Q: The target is a CvfA/B/C family virulence factor from Cocleimonas, possibly just one domain of it: MPKIVIIYWRDIPSQVTVQEGRKRAKKLLPARFQEAIDRAAMRAKKIDSDAYLEDWKRTNTKQEGDINELVESVANQIEAEFTDEKLDSIVRNKGLLPENTDQANPGGDA

The starting binder is: QTKIEKIIEKAKPKVLKAAKKSGRKPARIAVDEVIQDLLLYLADDDDEEDEEGAKAVLKYVFKQLREIIKSV

The two are predicted to dock like this:
């Protein structure tokens, strides 16, 4: 069963990878996501610190399907969910969704 | 360790080019992309459950690449 891996910095996604055996399909999310992570990290004063690196995380889920179709489908869903306005809100909150704000530097593994 | 050095040497010219041509923000983003690749690579070896070693590798690579940005 294919494994879907999403990499985040705090609550901002950066890329999607789908793995099945030795096969992988990877897609970097659009530039606005990479730029949002950089902005959030600067607001959090985490650039050049261990805390910045500790906030990089990945999640794993499983879903049947063709890995190339899955990686595109998941990336499209993320792009639709994370509008420019939502990303800006998350950036202003130092990379955290509102429900995670009380957990500054959450050690949440996905 | 040799794989890590290869990753750094391959990434250095890319980060330097971004820093000189496009500025510090695009260069930082290029470094972040290397971190993402390392997270995938190190996760494949997570059968050994060496999270502390993985963090040390990330820290080392990050420092090496960010020094290039500072040098520009």
């Amino acid at each position: 069963m294919p494994k879907i891996v999403i990499i985040y910095w705090r609550d901002i996604p950066s890329q999607v990878t789908v793995q099945e055996g030795r096969k992988r399909a990877k897609k970097l999310l659009p530039a606005r996501f990479q730029e949002a992570i950089d902005r959030a990290a600067m607001r959090a004063k985490k650039i050049d610190s261990d805390a910045y690196l500790e906030d990089w995380k990945r999640t794993n889920t499983k879903q049947e399907g063709d890995i190339n179709e899955l990686v595109e489908s998941v990336a499209n869903q993320i792009e639709a969910e994370f509008t420019d306005e939502k990303l800006d809100s998350i950036v202003r909150n130092k990379g955290l969704l509102p429900e995670n704000t009380d957990q500054a530097n959450p050690g949440g593994d996905a | 360790q040799t794989k890590i050095e290869k990753i750094i040497e391959k990434a250095k010219p890319k980060v330097l080019k971004a820093a000189k041509k496009s500025g510090r923000k695009p260069a930082r983003i290029a470094v972040d992309e290397v971190i993402q690749d390392l997270l995938l690579y190190l996760a494949d070896d997570d059968d050994e459950e060496d999270e502390e070693g993985a963090k040390a590798v990330l820290k080392y690579v990050f420092k090496q690449l960010r020094e290039i940005i500072k040098s520009v």

A: All structures and binding outcomes here are computed predictions, not measurements.

Q: The first round swaps R66->M in binder helix 3, where arginine touches target I47 and salt-bridges to D48. Gain or loss?

A: A predicted loss, so the start remains the incumbent, the best design so far. Methionine only grazes target D48, and binder R28 leaves target D38 for D48. Filling that vacancy probably costs R28 a useful pairing.

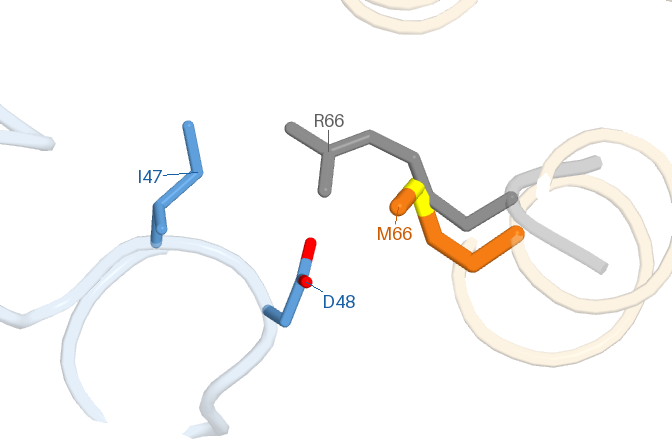
R66->M near target I47 and D48, with the old side chain gray, the new orange and target residues blue. Throughout, dashed lines are the polar contacts of just the one model drawn; the discussion ignores those that don't recur across predictions.

Q: Next is K25->N + R66->K. K25, in binder helix 2, rests against target E35, while R66 pairs with target D48. Tighter or looser?

A: Far looser, by prediction. No reliable bound arrangement emerges, so contacts cannot tell us which swap is responsible.

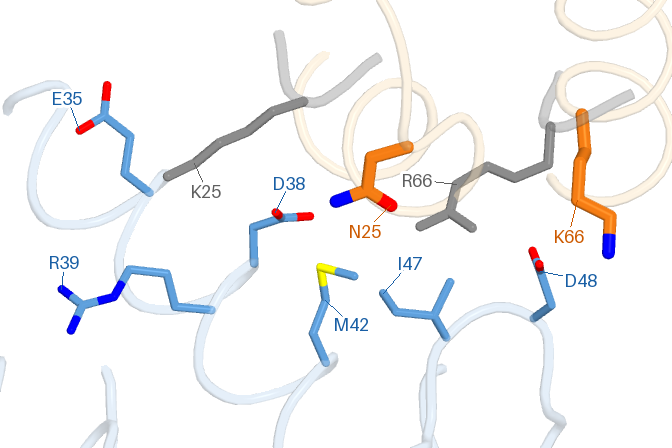
K25->N + R66->K laid onto the incumbent's pose, near target E35, D38, I47 and D48.

Q: Q36, in binder helix 2, lies against target I7 and W56 and hydrogen-bonds to S14, Q15 and Q34. What affinity change is expected for Q36->Y?

A: A large decrease, with no dependable pose. A bulky ring probably cannot fit where the amide both donates and accepts hydrogen bonds.

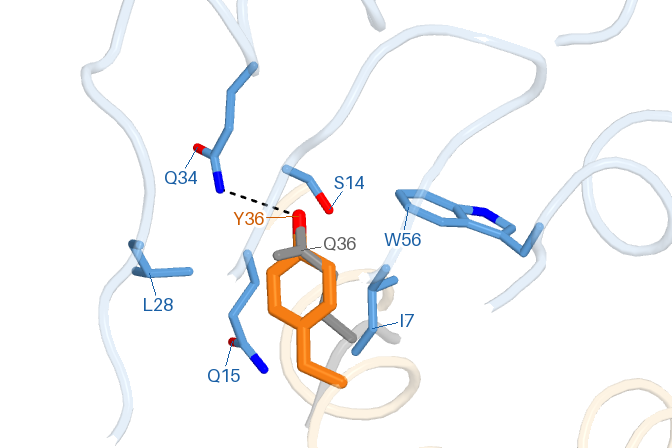
Q36->Y among target I7, S14, Q15, Q34 and W56.

Q: In helix 2, binder R28 salt-bridges to target D38, and binder D37 to target K26. R28->Y + D37->T would impair recognition. True?

A: True, as modelled. Tyrosine touches target I47 and hydrogen-bonds to D48, while threonine finds no lasting partner. Both bridges vanish, along with packing on target E35 and L28, which likely outweighs the additions.

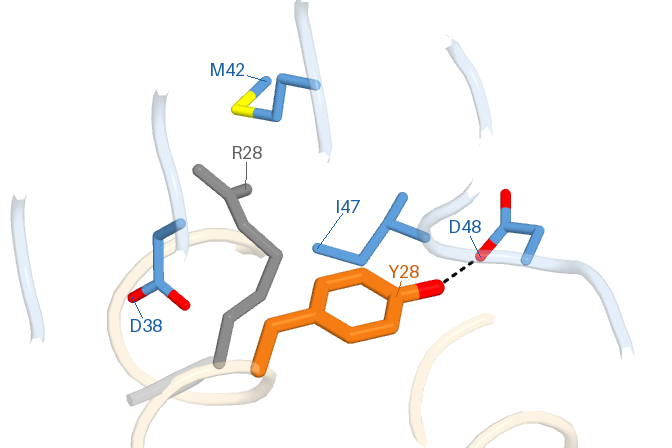
R28->Y near target D38, I47 and D48.

Q: Is R28->N alone, replacing that partner of target D38, an upgrade?

A: No, a predicted downgrade. Asparagine touches target I47 but makes no bridge, and binder K25 and I29 lose their hold on the target helix. Arginine's reach and charge seem to anchor this region.

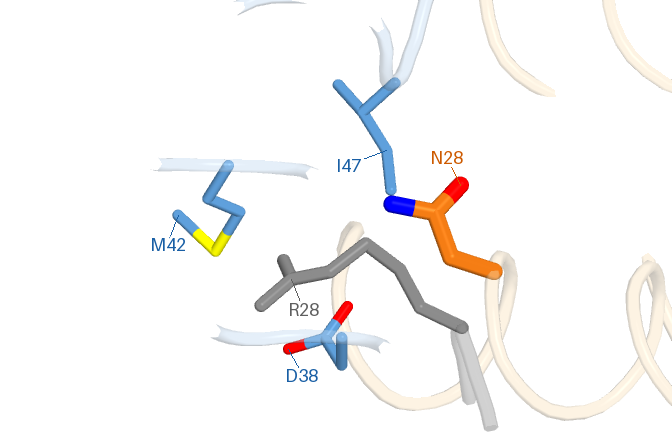
R28->N beside target D38, M42 and I47.

Q: K70, in binder helix 3, has no consistent target contact. Is K70->H a gain or a loss?

A: A wash in the prediction. Histidine just brushes target D48, apparently too lightly to matter. The start is still the incumbent.

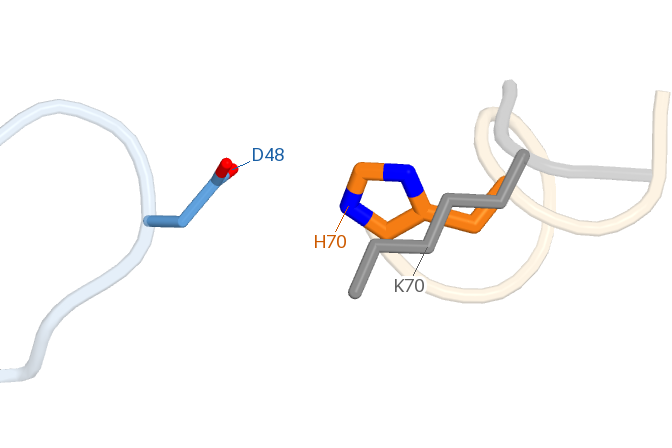
K70->H near target D48.

Q: Binder L39, in helix 2, sits on target I7 and W56; binder F62, in helix 3, on target Y52 and L53. Does L39->I + F62->Y bind more tightly or more loosely?

A: More tightly, by prediction, and it becomes the incumbent. Isoleucine adds target R58 to the earlier contacts. Tyrosine keeps the ring's packing, leans on target D48 and hydrogen-bonds to its backbone. Either extension could explain the gain.

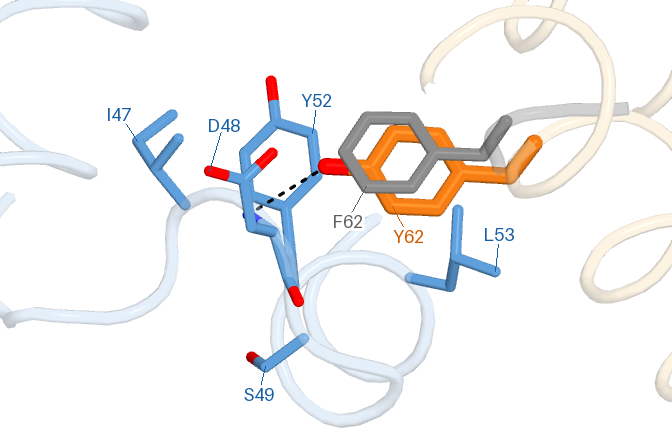
F62->Y beside target D48, Y52 and L53.

Q: Binder D46, in a loop, currently has no stable partner, and Y62 holds target D48, Y52 and L53. What affinity change is expected for D46->Q + Y62->W?

A: None to speak of, so neither is kept. Glutamine also goes unpartnered. Tryptophan drops the backbone hydrogen bond but adds target S49, so broader packing may compensate.

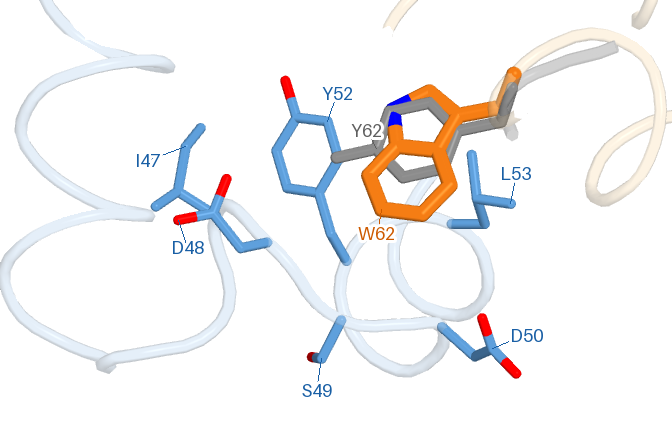
Y62->W against target D48, S49, Y52 and L53.

Q: Binder R66 still bridges to target D48. On this incumbent, R66->M would impair recognition. True?

A: Not true; predicted recognition improves, and the swap is kept. Methionine lies against target D48, binder K70 takes over the bridge, and R28 stays with target D38. Unlike in round one, Y62 is present, perhaps steadying that target loop. A swap's value can depend on its neighbours.

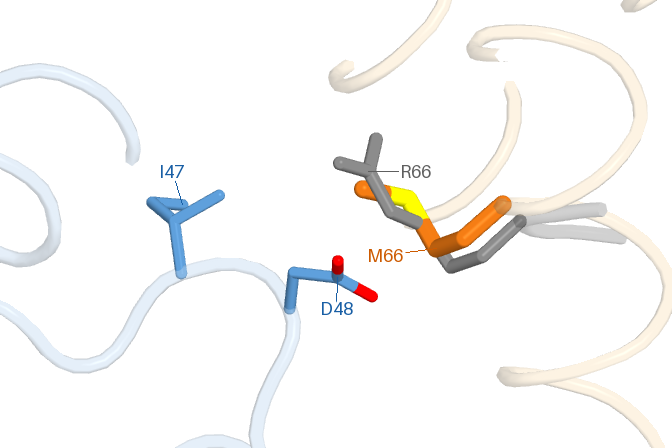
R66->M beside target I47 and D48.

Q: A43, in binder helix 2, touches target R58. Is A43->D an upgrade?

A: More of a sidegrade, as computed, and it is not kept. Aspartate adds a salt bridge to target R58, but shedding water from both charges may cancel the benefit.

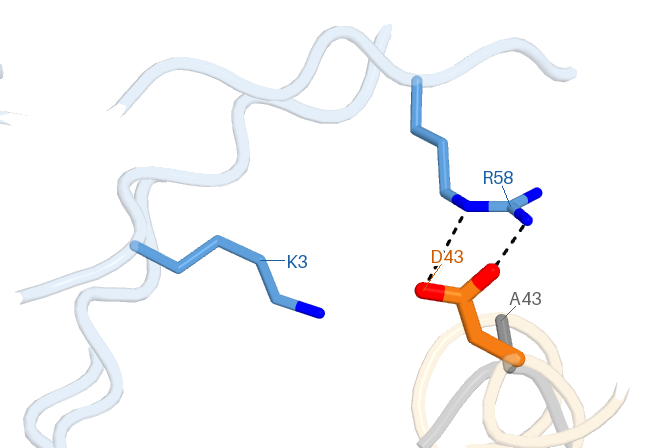
A43->D near target K3 and R58.

Q: Binder L40, in helix 2, covers target V5 and I7, and binder L58, in helix 3, skims target L53. Is L40->R + L58->A a gain or a loss?

A: A predicted loss, despite new salt bridges elsewhere. Alanine still skims target L53. Arginine touches target V5 and T17 and hydrogen-bonds to Q19, but leaves I7 and approaches the positive R24. Charge probably suits this hydrophobic strand surface poorly, though trimming L58 may also hurt.

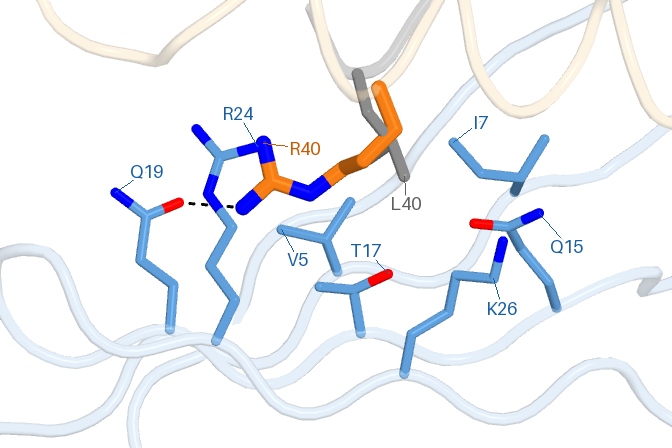
L40->R among target V5, I7, T17, Q19 and R24.

Q: In binder helix 2, I29 contacts target Q34 and E35, and E33 contacts target L28. Tighter or looser with I29->L + E33->K?

A: Looser, the prediction says. Leucine trades target E35 for D38, lysine stays on target L28, and binder D32 loses its packing on target Y52. The helix may sit less snugly, through either swap.

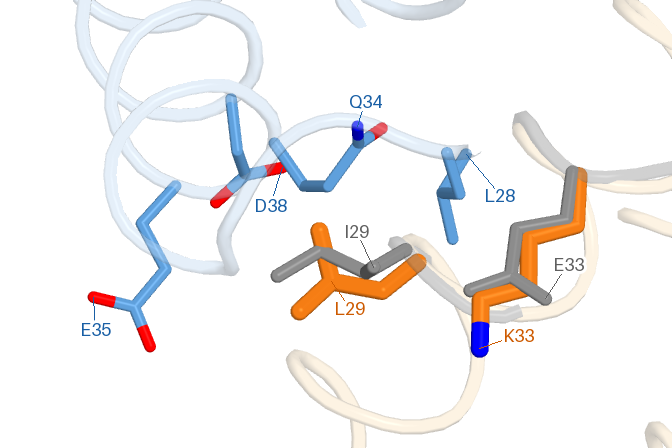
I29->L + E33->K near target L28, Q34, E35 and D38.

Q: Binder K25 touches target E35, E33 touches target L28, D37 bridges to target K26, and L40 covers target V5 and I7. What is expected of affinity with K25->E + E33->Q + D37->S + L40->P?

A: A steep decrease, with no trustworthy pose. Proline could disrupt helix 2, and glutamate would face an acidic patch, but the four effects cannot be separated.

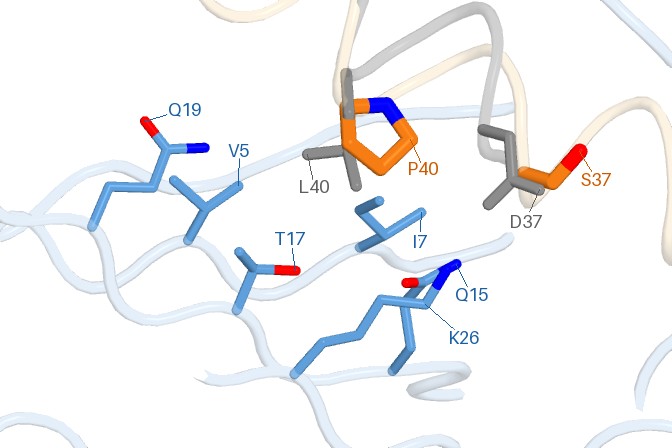
L40->P and D37->S near target V5, I7, T17 and K26.

Q: K25->Y alone, replacing the lysine against target E35, would impair recognition. True?

A: True, and severely, as modelled. Tyrosine packs against target E35 and D38 and hydrogen-bonds to the E35 backbone. Yet binder I29 loses target E35, and M66 and K70 both lose target D48. Removing a positive charge beside these acids may unsettle the fit.

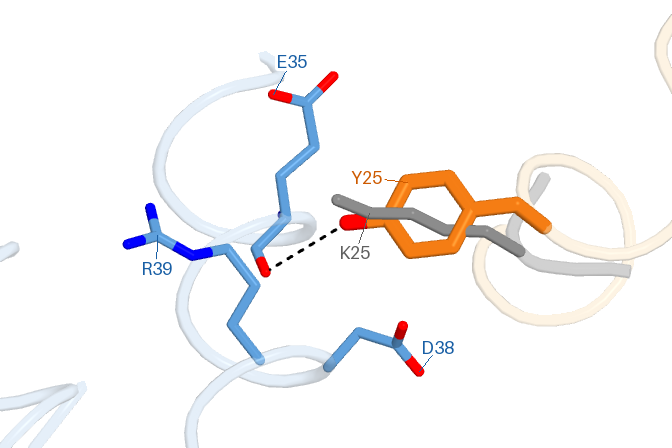
K25->Y near target E35, D38 and R39.

Q: Binder R28 bridges to target D38 and touches I47, while binder D37 bridges to target K26. Is R28->N + D37->E an upgrade?

A: No, a predicted downgrade, leaving round nine's design as the incumbent. Asparagine offers target D38 only a hydrogen bond, and glutamate has no regular partner despite keeping the charge. Losing both bridges is the likely cost.

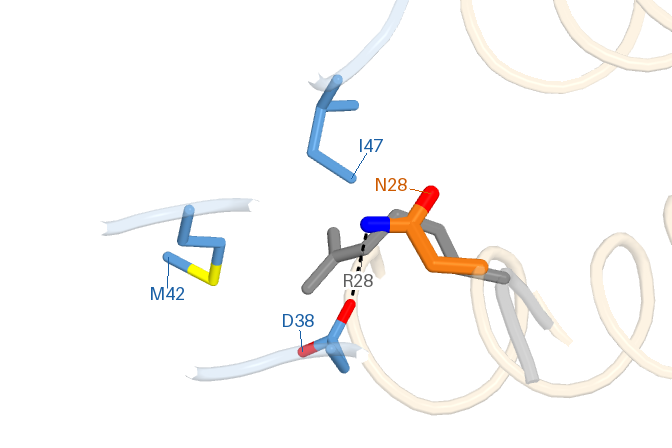
R28->N near target D38, M42 and I47.

Q: In binder helix 2, K25 touches target E35 and D44 bridges to target R24. In helix 3, K63 has no settled contact and K70 bridges to target D48. Gain or loss for K25->R + D44->M + K63->R + K70->R?

A: A predicted gain, and all four are kept. R25 bridges to target D38, R63 to target D50 and R70 to target D48, while M44 trades its bridge for packing on target Q19. Arginine's reach toward these acids plausibly helps, but no single swap can be credited.

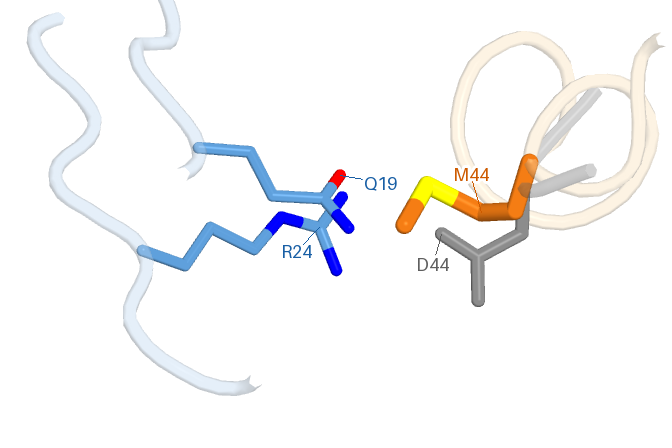
D44->M near target Q19 and R24.

Q: Which design is best overall?

A: That one, predicted to bind far better than the start. It carries K25->R + L39->I + D44->M + F62->Y + K63->R + R66->M + K70->R: QTKIEKIIEKAKPKVLKAAKKSGRRPARIAVDEVIQDLILYLAMDDDEEDEEGAKAVLKYVYRQLMEIIRSV

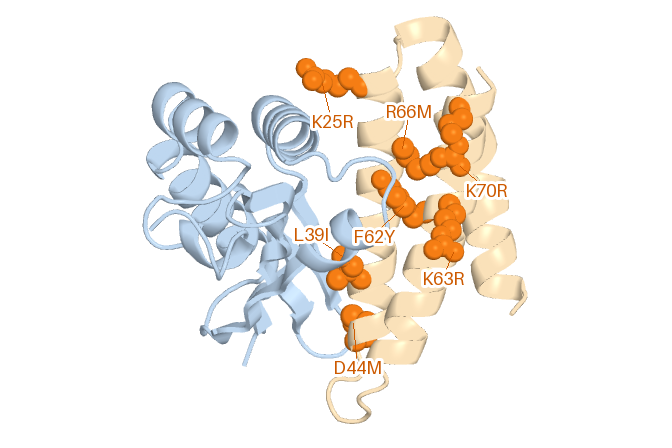
The final complex, with the target pale blue, the binder pale orange and side chains changed from the start as orange spheres.

Q: What does this target want from a binder?

A: The predictions favor a hydrophobic centre bordered by complementary charges. Binder I35, I39 and L40 cover target V5, I7, L53 and W56. Among them, Q36 hydrogen-bonds to target S14 and Q15, with I29 on target Q34 and E35 and D32 on target Y52 nearby. Binder position 62 suits an aromatic ring against target Y52 and L53.

Around this centre, the best design points arginines at binder positions 25 and 28 toward target D38, 63 toward D50 and 70 toward D48, and keeps binder D37 opposite target K26. Methionine at 66 is favored only in the later setting, with Y62 present and a positive residue at 70 serving target D48.

The predictions argue against tyrosine at binder positions 25 or 36 and against replacing R28. Less certainly, since these came with other swaps, they disfavor arginine or proline at 40 and changing D37. An added salt bridge or hydrogen bond does not by itself secure better predicted binding, especially when existing contacts give way.